# Antibody variants against a Marinobacterium nucleotidyltransferase domain protein

The target was a nucleotidyltransferase domain-containing protein from an unclassified Marinobacterium.

Target sequence: MPELSIESLSLSEAELNTVKKILAAEVPNISVLAFGSRVKGNPRKYSDLDLALLTHTPLSLSETARLKDAFDSSNLVWPVDITDWATTSERFRAIINENFVRIQ

Starting antibody Fv, numbered sequentially along each chain: VH: QVQLVQSGAEVKKPGASVKVSCKASGYTFTSYVMHWVRQAPGQGLEWVGWIIVSLNIAFYAQKFRGRVTMTRDTSISTAYMELSRLRSDDTAVYYCARGLTIDNRPALAYWGRGTLVTVSS VL: QAVLTQPPSVSGAPGQRVTISCTGSSSNIGADNDVHWYQQLPGTAPKLLIYGNNKRPSGVPDRFSGSKSGTSASLAITGLQAEDEADYYCQSFDRKLDVLVFGGGTQLTVL

Predicted complex (target, then binder):
Amino acid sequence: MPELSIESLSLSEAELNTVKKILAAEVPNISVLAFGSRVKGNPRKYSDLDLALLTHTPLSLSETARLKDAFDSSNLVWPVDITDWATTSERFRAIINENFVRIQ
Amino acid sequence: QVQLVQSGAEVKKPGASVKVSCKASGYTFTSYVMHWVRQAPGQGLEWVGWIIVSLNIAFYAQKFRGRVTMTRDTSISTAYMELSRLRSDDTAVYYCARGLTIDNRPALAYWGRGTLVTVSS
Amino acid sequence: QAVLTQPPSVSGAPGQRVTISCTGSSSNIGADNDVHWYQQLPGTAPKLLIYGNNKRPSGVPDRFSGSKSGTSASLAITGLQAEDEADYYCQSFDRKLDVLVFGGGTQLTVL
Repeated sequence: MPELSIESLSLSEAELNTVKKILAAEVPNISVLAFGSRVKGNPRKYSDLDLALLTHTPLSLSETARLKDAFDSSNLVWPVDITDWATTSERFRAIINENFVRIQ
Repeated sequence: QVQLVQSGAEVKKPGASVKVSCKASGYTFTSYVMHWVRQAPGQGLEWVGWIIVSLNIAFYAQKFRGRVTMTRDTSISTAYMELSRLRSDDTAVYYCARGLTIDNRPALAYWGRGTLVTVSS
Repeated sequence: QAVLTQPPSVSGAPGQRVTISCTGSSSNIGADNDVHWYQQLPGTAPKLLIYGNNKRPSGVPDRFSGSKSGTSASLAITGLQAEDEADYYCQSFDRKLDVLVFGGGTQLTVL
């Protein structure tokens, strides 16, 4: 099953709430997946959180910058990597499809 | 050459459900989004929703949320749309359609022939 | 009901030029979203006619052209032929609604 439950996501409840709050404020109408080491891997304490935004059309440069700035200004101690699904290669989409958790 | 072959016409009573199928060939099924669009008799085109085939994640127009489910079976390259609690104003031709490119830009380049769903008592 | 507004009908004589307008808003065409056009012959599925505002798929004659400006788009048909008698739909994406949106359709009659 490529879609895993939220319990598979290696984030504390407080970290997850911070992520959800930022996503709801900045991209409320876009579904978001987590993937990468924090979903099904061997994450370290400061491993990146990889997010894929399931966009129908690409985010603008300003929308992307605003979202990244929101995460950079938060109290999260690790980076958040943003992938825009609409512009993502077929090969990278296959990586996301291996294992993911739906956050929004 | 891309083909989308839809299931045959359906006649249903109000309150029932219908599940329309769309079998794809001529391309890598999991690389594209599949759209569903309907057209009531004598009316215009109405977008119902789309499914990211690879992820099995669907998005629906607000009008249909709670009544529509879009799924697929990648082993037989087939997409499905199920509409429940049917009413007479759901009578329409239901089309599956594939976008021109994999990047989710929604020019609908390939269409099935449509499946007529008639809802009558 | 239709998010994009099209005239319900247009007509022209063979050989003439006709245009079909498609009027949207700041949340769709005006949000830098492309406009696509479909031709639907009676009893058939829609066929992609113009994509990306002004591009023709293979097999579509160059007498069909499209343009976009501001919150509106236009389909032009020159050298009108009897076979062009059909319904025409514009389509875009609405960023506020997060959905594909169609125009209400325009019935083209060739006189």

Every structure and outcome described here was computed, and none was measured.

## 1. Heavy-chain I57F

Introducing heavy-chain I57F was predicted to lower binding relative to the parent, here the starting design. In CDR-H2, I57 had rested against target L54, whereas the phenylalanine could not be placed reliably. Both residues are hydrophobic, so the difficulty may have been the size and flat shape of the ring.

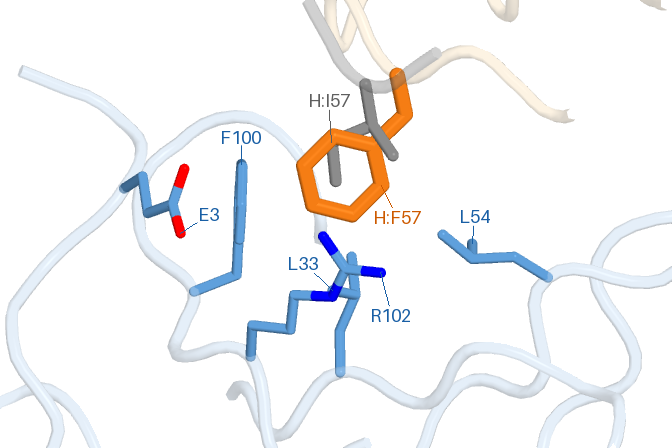
Heavy-chain I57F, with the old side chain in gray, the new one in orange, and target E3, L33, L54, F100 and R102 in blue. Throughout, dashed lines are the polar contacts of just the one model drawn; only those that persist from model to model count as bonds in the text.

## 2. Heavy-chain I102G

The heavy-chain I102G variant showed much weaker predicted binding than the parent. This CDR-H3 isoleucine had packed against target E90 while its backbone hydrogen-bonded to target R93. The variant gave no dependable binding geometry. Glycine can still form backbone hydrogen bonds, so lost side-chain packing and a more flexible loop were the likelier causes.

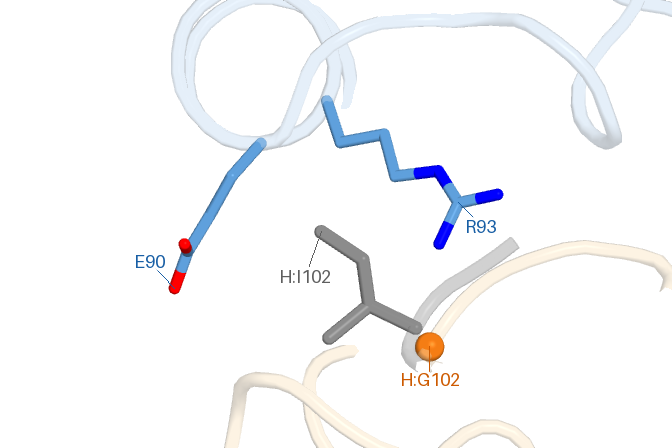
Heavy-chain I102G, overlaid on the parent's pose, with target E90 and R93.

## 3. Heavy-chain L55I

Against the parent, the heavy-chain L55I variant lost on predicted affinity. L55 of CDR-H2 had occupied a largely hydrophobic patch formed by target L33, L54, W85, N97 and F100. The position of the isoleucine was uncertain. It matches leucine in volume but branches closer to the backbone, which may have made the patch harder to fill.

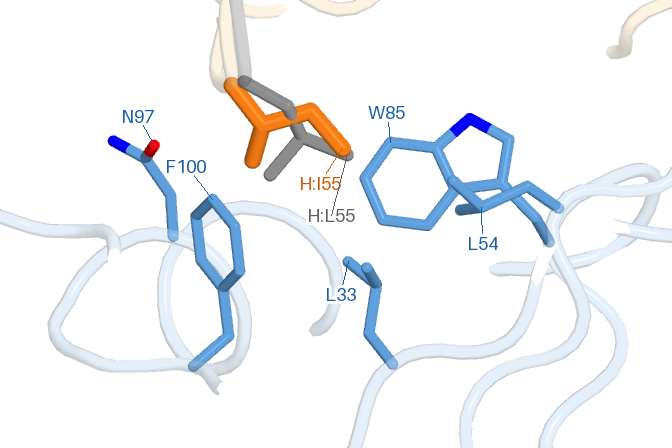
Heavy-chain L55I among target L33, L54, W85, N97 and F100.

## 4. Heavy-chain D103L

Given heavy-chain D103L, the variant was expected to fall far short of the parent in binding. D103 in CDR-H3 had only grazed target A86 and R93, and the variant had no reliable pose, so direct contacts did not explain a loss this large. The aspartate may have supported the loop's shape or offered a favorable charge near the target arginine.

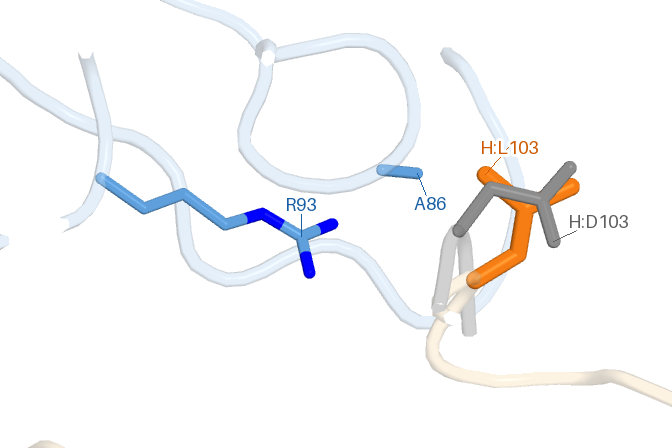
Heavy-chain D103L, overlaid on the parent's pose, with target A86 and R93.

## 5. Heavy-chain N104L

Once heavy-chain N104L was introduced, the modelled interaction weakened sharply. This CDR-H3 asparagine had made light contact with target T55, H56, W85 and R93, and no convincing arrangement emerged for its replacement. Leucine is similar in size but lacks the amide, which suggested that the site needed a side chain able to form hydrogen bonds.

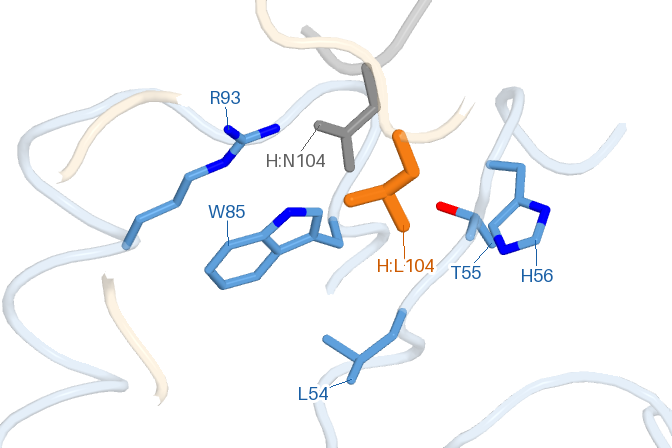
Heavy-chain N104L with target L54, T55, H56, W85 and R93.

## 6. Light-chain N33S+F93V

Light-chain N33S+F93V was probably indistinguishable from the parent in predicted binding. N33 in CDR-L1 had brushed target T57, and serine made no lasting contact. In CDR-L3, F93 had packed against target H56 and T57, which the smaller valine only just reached. The interface apparently tolerated both reductions together, and the starting design remained the parent.

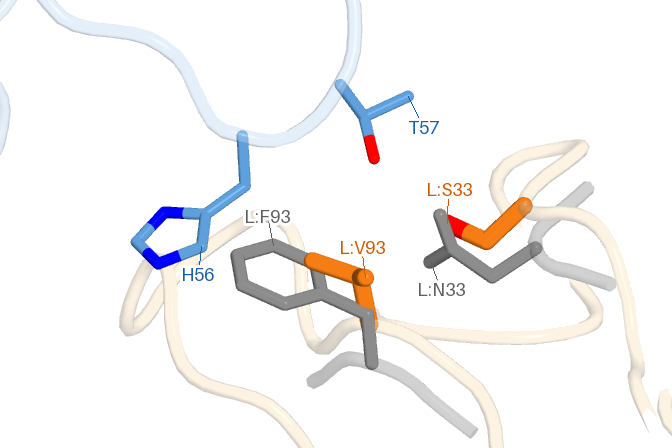
Light-chain N33S+F93V with target H56 and T57.

## 7. Light-chain D98N

Introducing light-chain D98N was predicted to raise binding to the target. The CDR-L3 aspartate had scarcely touched target N29 and H56, whereas asparagine packed against N29 and hydrogen-bonded to its backbone. The backbone of light-chain K96 also gained a hydrogen bond to target N29, although heavy-chain F59 lost its packing against target L54.

An amide can donate a hydrogen bond, unlike a carboxylate, and costs less to remove from water. Either property could have helped CDR-L3 settle against this target loop. The variant became the parent.

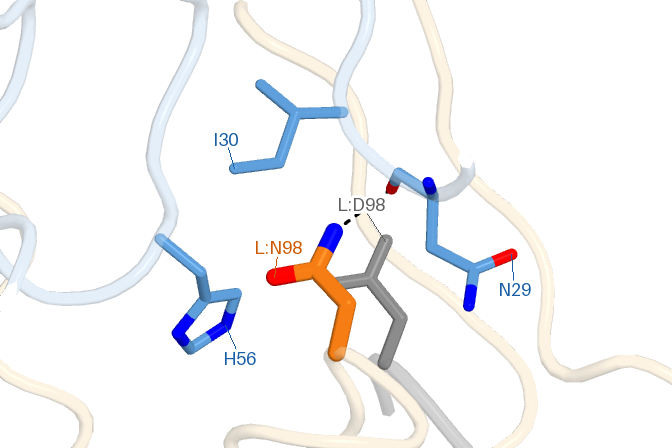
Light-chain D98N with target N29, I30 and H56.

## 8. Heavy-chain S31T + light-chain N33D

The variant carrying heavy-chain S31T + light-chain N33D showed far weaker predicted binding than the parent. S31 in CDR-H1 had hydrogen-bonded to target E90, and light-chain N33 had lain at the edge of target T57. Neither replacement could be located with confidence. The added methyl group may have disturbed the hydrogen bond, or the new negative charge may have been unwelcome, but the two effects could not be separated.

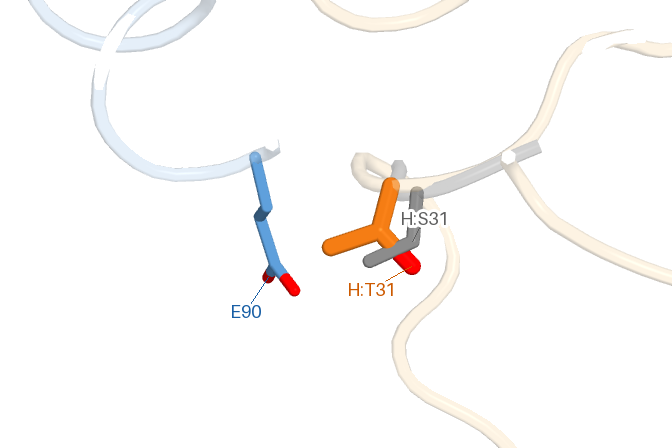
Heavy-chain S31T with target E90.

## 9. Light-chain F93V

Against the parent, the light-chain F93V variant tied on predicted affinity. Valine preserved the packing against target H56 and T57, so the aromatic ring appeared dispensable. Heavy-chain R105 gained a backbone-to-backbone hydrogen bond with target H56 and packing against target P58, while light-chain N98 reached target I30. These additions brought no evident net benefit, and the parent was retained.

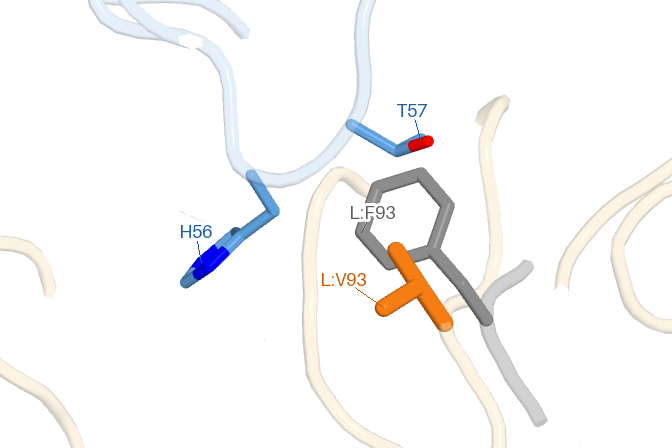
Light-chain F93V with target H56 and T57.

## 10. Heavy-chain S54L

Given heavy-chain S54L, the variant was expected to surpass the parent in binding. The small CDR-H2 serine had hardly reached target W85 and N97. Leucine packed against both and against target R93, all of them helical residues. It plausibly covered the tryptophan ring and the aliphatic part of the arginine better than serine could, outweighing the loss of contact between heavy-chain L55 and target L33. The mutation was carried forward alongside light-chain D98N.

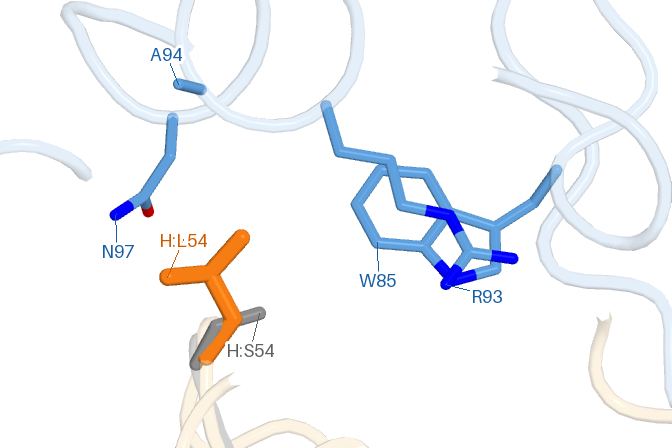
Heavy-chain S54L with target W85, R93, A94 and N97.

## 11. Light-chain F93V+K96Y

Once light-chain F93V+K96Y was introduced, the modelled interaction strengthened. Valine again maintained the packing against target H56 and T57. Also in CDR-L3, tyrosine kept the lysine's backbone hydrogen bond to target N29 and added packing against target P28. Light-chain R95 and N98 came to rest against target T57 and I30, respectively. In exchange, heavy-chain W47 lost its packing against target H56, and hydrogen bonds to the target backbone disappeared at T55 (from heavy-chain N104) and P58 (from light-chain R95).

Aromatic rings stack well on proline, and F93V alone had been neutral in an earlier parent, so the tyrosine was a plausible source of the gain. K96Y was never tested alone, however, and the improvement belonged to the pair. Both mutations entered the parent.

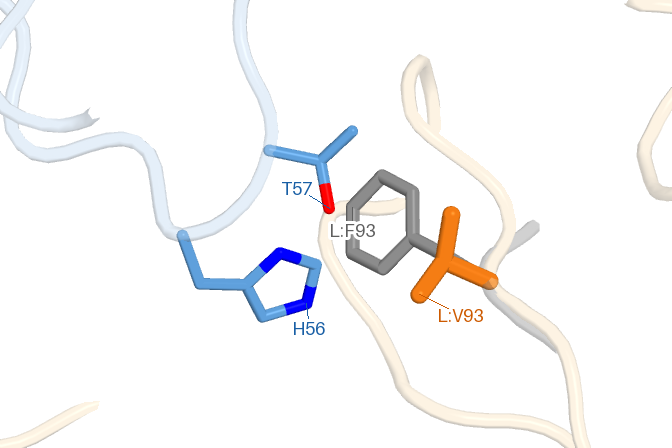
Light-chain F93V beside target H56 and T57.

## 12. Heavy-chain L55F

Heavy-chain L55F was probably on a par with the parent in predicted binding. Phenylalanine retained the leucine's contacts with target L54, W85, N97 and F100 and extended to target L33 and I96. Heavy-chain V33 and W50 also gained packing against target W85. The broader contact gave no clear advantage, so leucine stayed. Taken with L55I, this suggested that the position tolerated extra bulk more readily than branching next to the backbone.

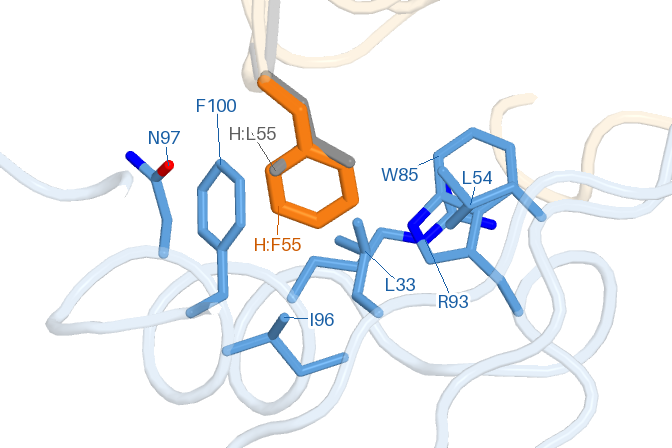
Heavy-chain L55F among target L33, L54, W85, R93, I96, N97 and F100.

## 13. Light-chain N98T

Introducing light-chain N98T was predicted to lower binding greatly. Threonine nevertheless kept the hydrogen bond to the backbone of target N29 and the packing against N29 and I30, and its own backbone bonded to target H56. Light-chain R95 regained its bond to the backbone of target P58. Packing was lost between heavy-chain F59 and target N29, light-chain R95 and target T57, and light-chain Y96 and target P28.

The beta-branched threonine may have shifted CDR-L3 at the expense of its neighbors, although the contacts did not fully account for the size of the loss. Asparagine was retained.

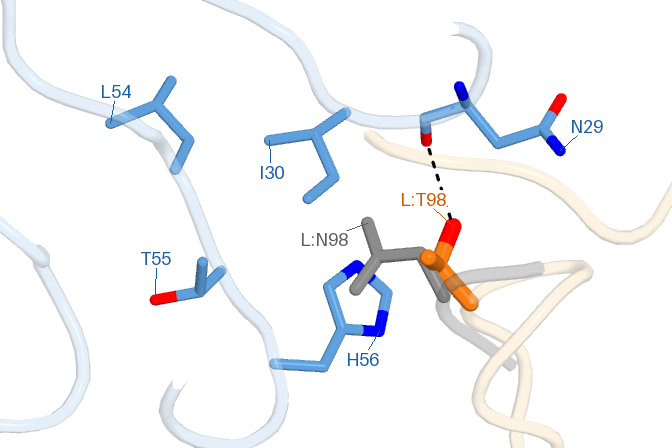
Light-chain N98T with target N29, I30, L54, T55 and H56.

## 14. Heavy-chain P106Y + light-chain R95L

The variant with heavy-chain P106Y + light-chain R95L was predicted to bind much more weakly than the parent. P106 in CDR-H3 had skimmed target H56 and T57, while R95 in CDR-L3 had packed against target T57 and formed a salt bridge with target E63. No trustworthy pose was obtained for the variant. Leucine cannot form that salt bridge, and exchanging proline for a bulky tyrosine could have reshaped CDR-H3, so either mutation or both may have been responsible.

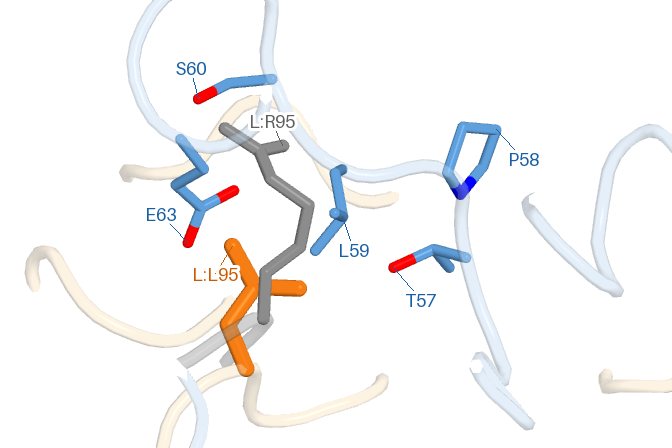
Light-chain R95L with target T57, P58, L59, S60 and E63.

## 15. Light-chain V99E+L100K

Against the parent, the light-chain V99E+L100K variant lost heavily on predicted affinity. In CDR-L3, position 99 stayed in marginal contact with target H56, but the packing of L100 against that histidine dwindled to a glancing touch with lysine. Packing was also lost between light-chain V93 and target H56, light-chain R95 and target T57, and heavy-chain F59 and target N29.

Contacts gained by heavy-chain W47, N104 and R105, with target H56, T55 and T57 respectively, did not compensate. Charged residues were probably poor substitutes for the nonpolar surface beside the histidine, though neither mutation was examined alone.

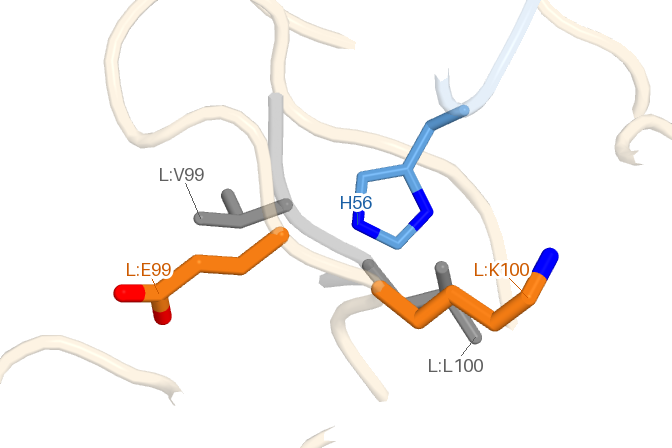
Light-chain V99E+L100K with target H56.

## The final design and the target's preferences

The best design combined heavy-chain S54L with light-chain F93V+K96Y+D98N, and its predicted binding was far better than that of the starting design.

Final sequence: VH: QVQLVQSGAEVKKPGASVKVSCKASGYTFTSYVMHWVRQAPGQGLEWVGWIIVLLNIAFYAQKFRGRVTMTRDTSISTAYMELSRLRSDDTAVYYCARGLTIDNRPALAYWGRGTLVTVSS VL: QAVLTQPPSVSGAPGQRVTISCTGSSSNIGADNDVHWYQQLPGTAPKLLIYGNNKRPSGVPDRFSGSKSGTSASLAITGLQAEDEADYYCQSVDRYLNVLVFGGGTQLTVL

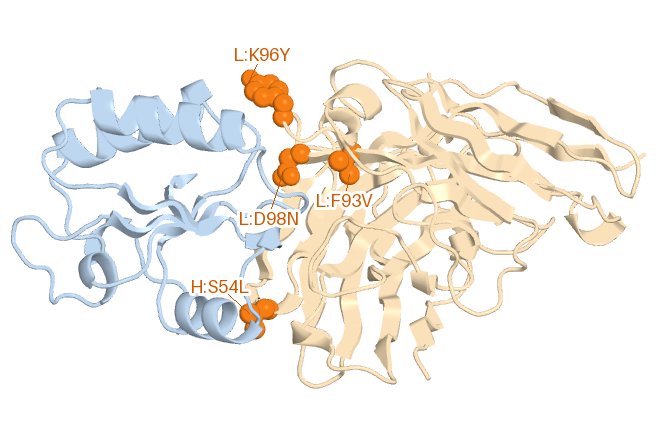
The final complex, with the target in pale blue, the binder in pale orange and the side chains that differ from the start as orange spheres.

On the heavy chain, the predictions favored hydrophobic CDR-H2 residues over the patch around target L54, W85 and F100: isoleucine at 52 and 57, leucine at 54, and leucine or phenylalanine at 55. The target helix bearing E90 and R93 was held by a hydrogen bond from heavy-chain S31 and by the side chain and backbone of heavy-chain I102. The adjacent heavy-chain positions did far better with polar D103 and N104 than with leucine.

On the light chain, the predictions favored asparagine at 98 against target N29, and the best design placed a tyrosine at 96 against target P28. Target H56 and T57 were surrounded by heavy-chain W50, light-chain L100 and either valine or phenylalanine at light-chain 93, while light-chain R95 supplied a positive partner for target E63.

The single changes to avoid were phenylalanine at heavy-chain 57, isoleucine at heavy-chain 55, glycine at heavy-chain 102, leucine at heavy-chain 103 or 104, and aspartate or threonine at light-chain 98. Heavy-chain S31T + light-chain N33D, heavy-chain P106Y + light-chain R95L, and charges at light-chain 99 and 100 were disfavored as pairs. Overall, the predictions favored well-fitted nonpolar side chains around target W85 and H56, together with polar groups placed to bond with the target's backbone and glutamates.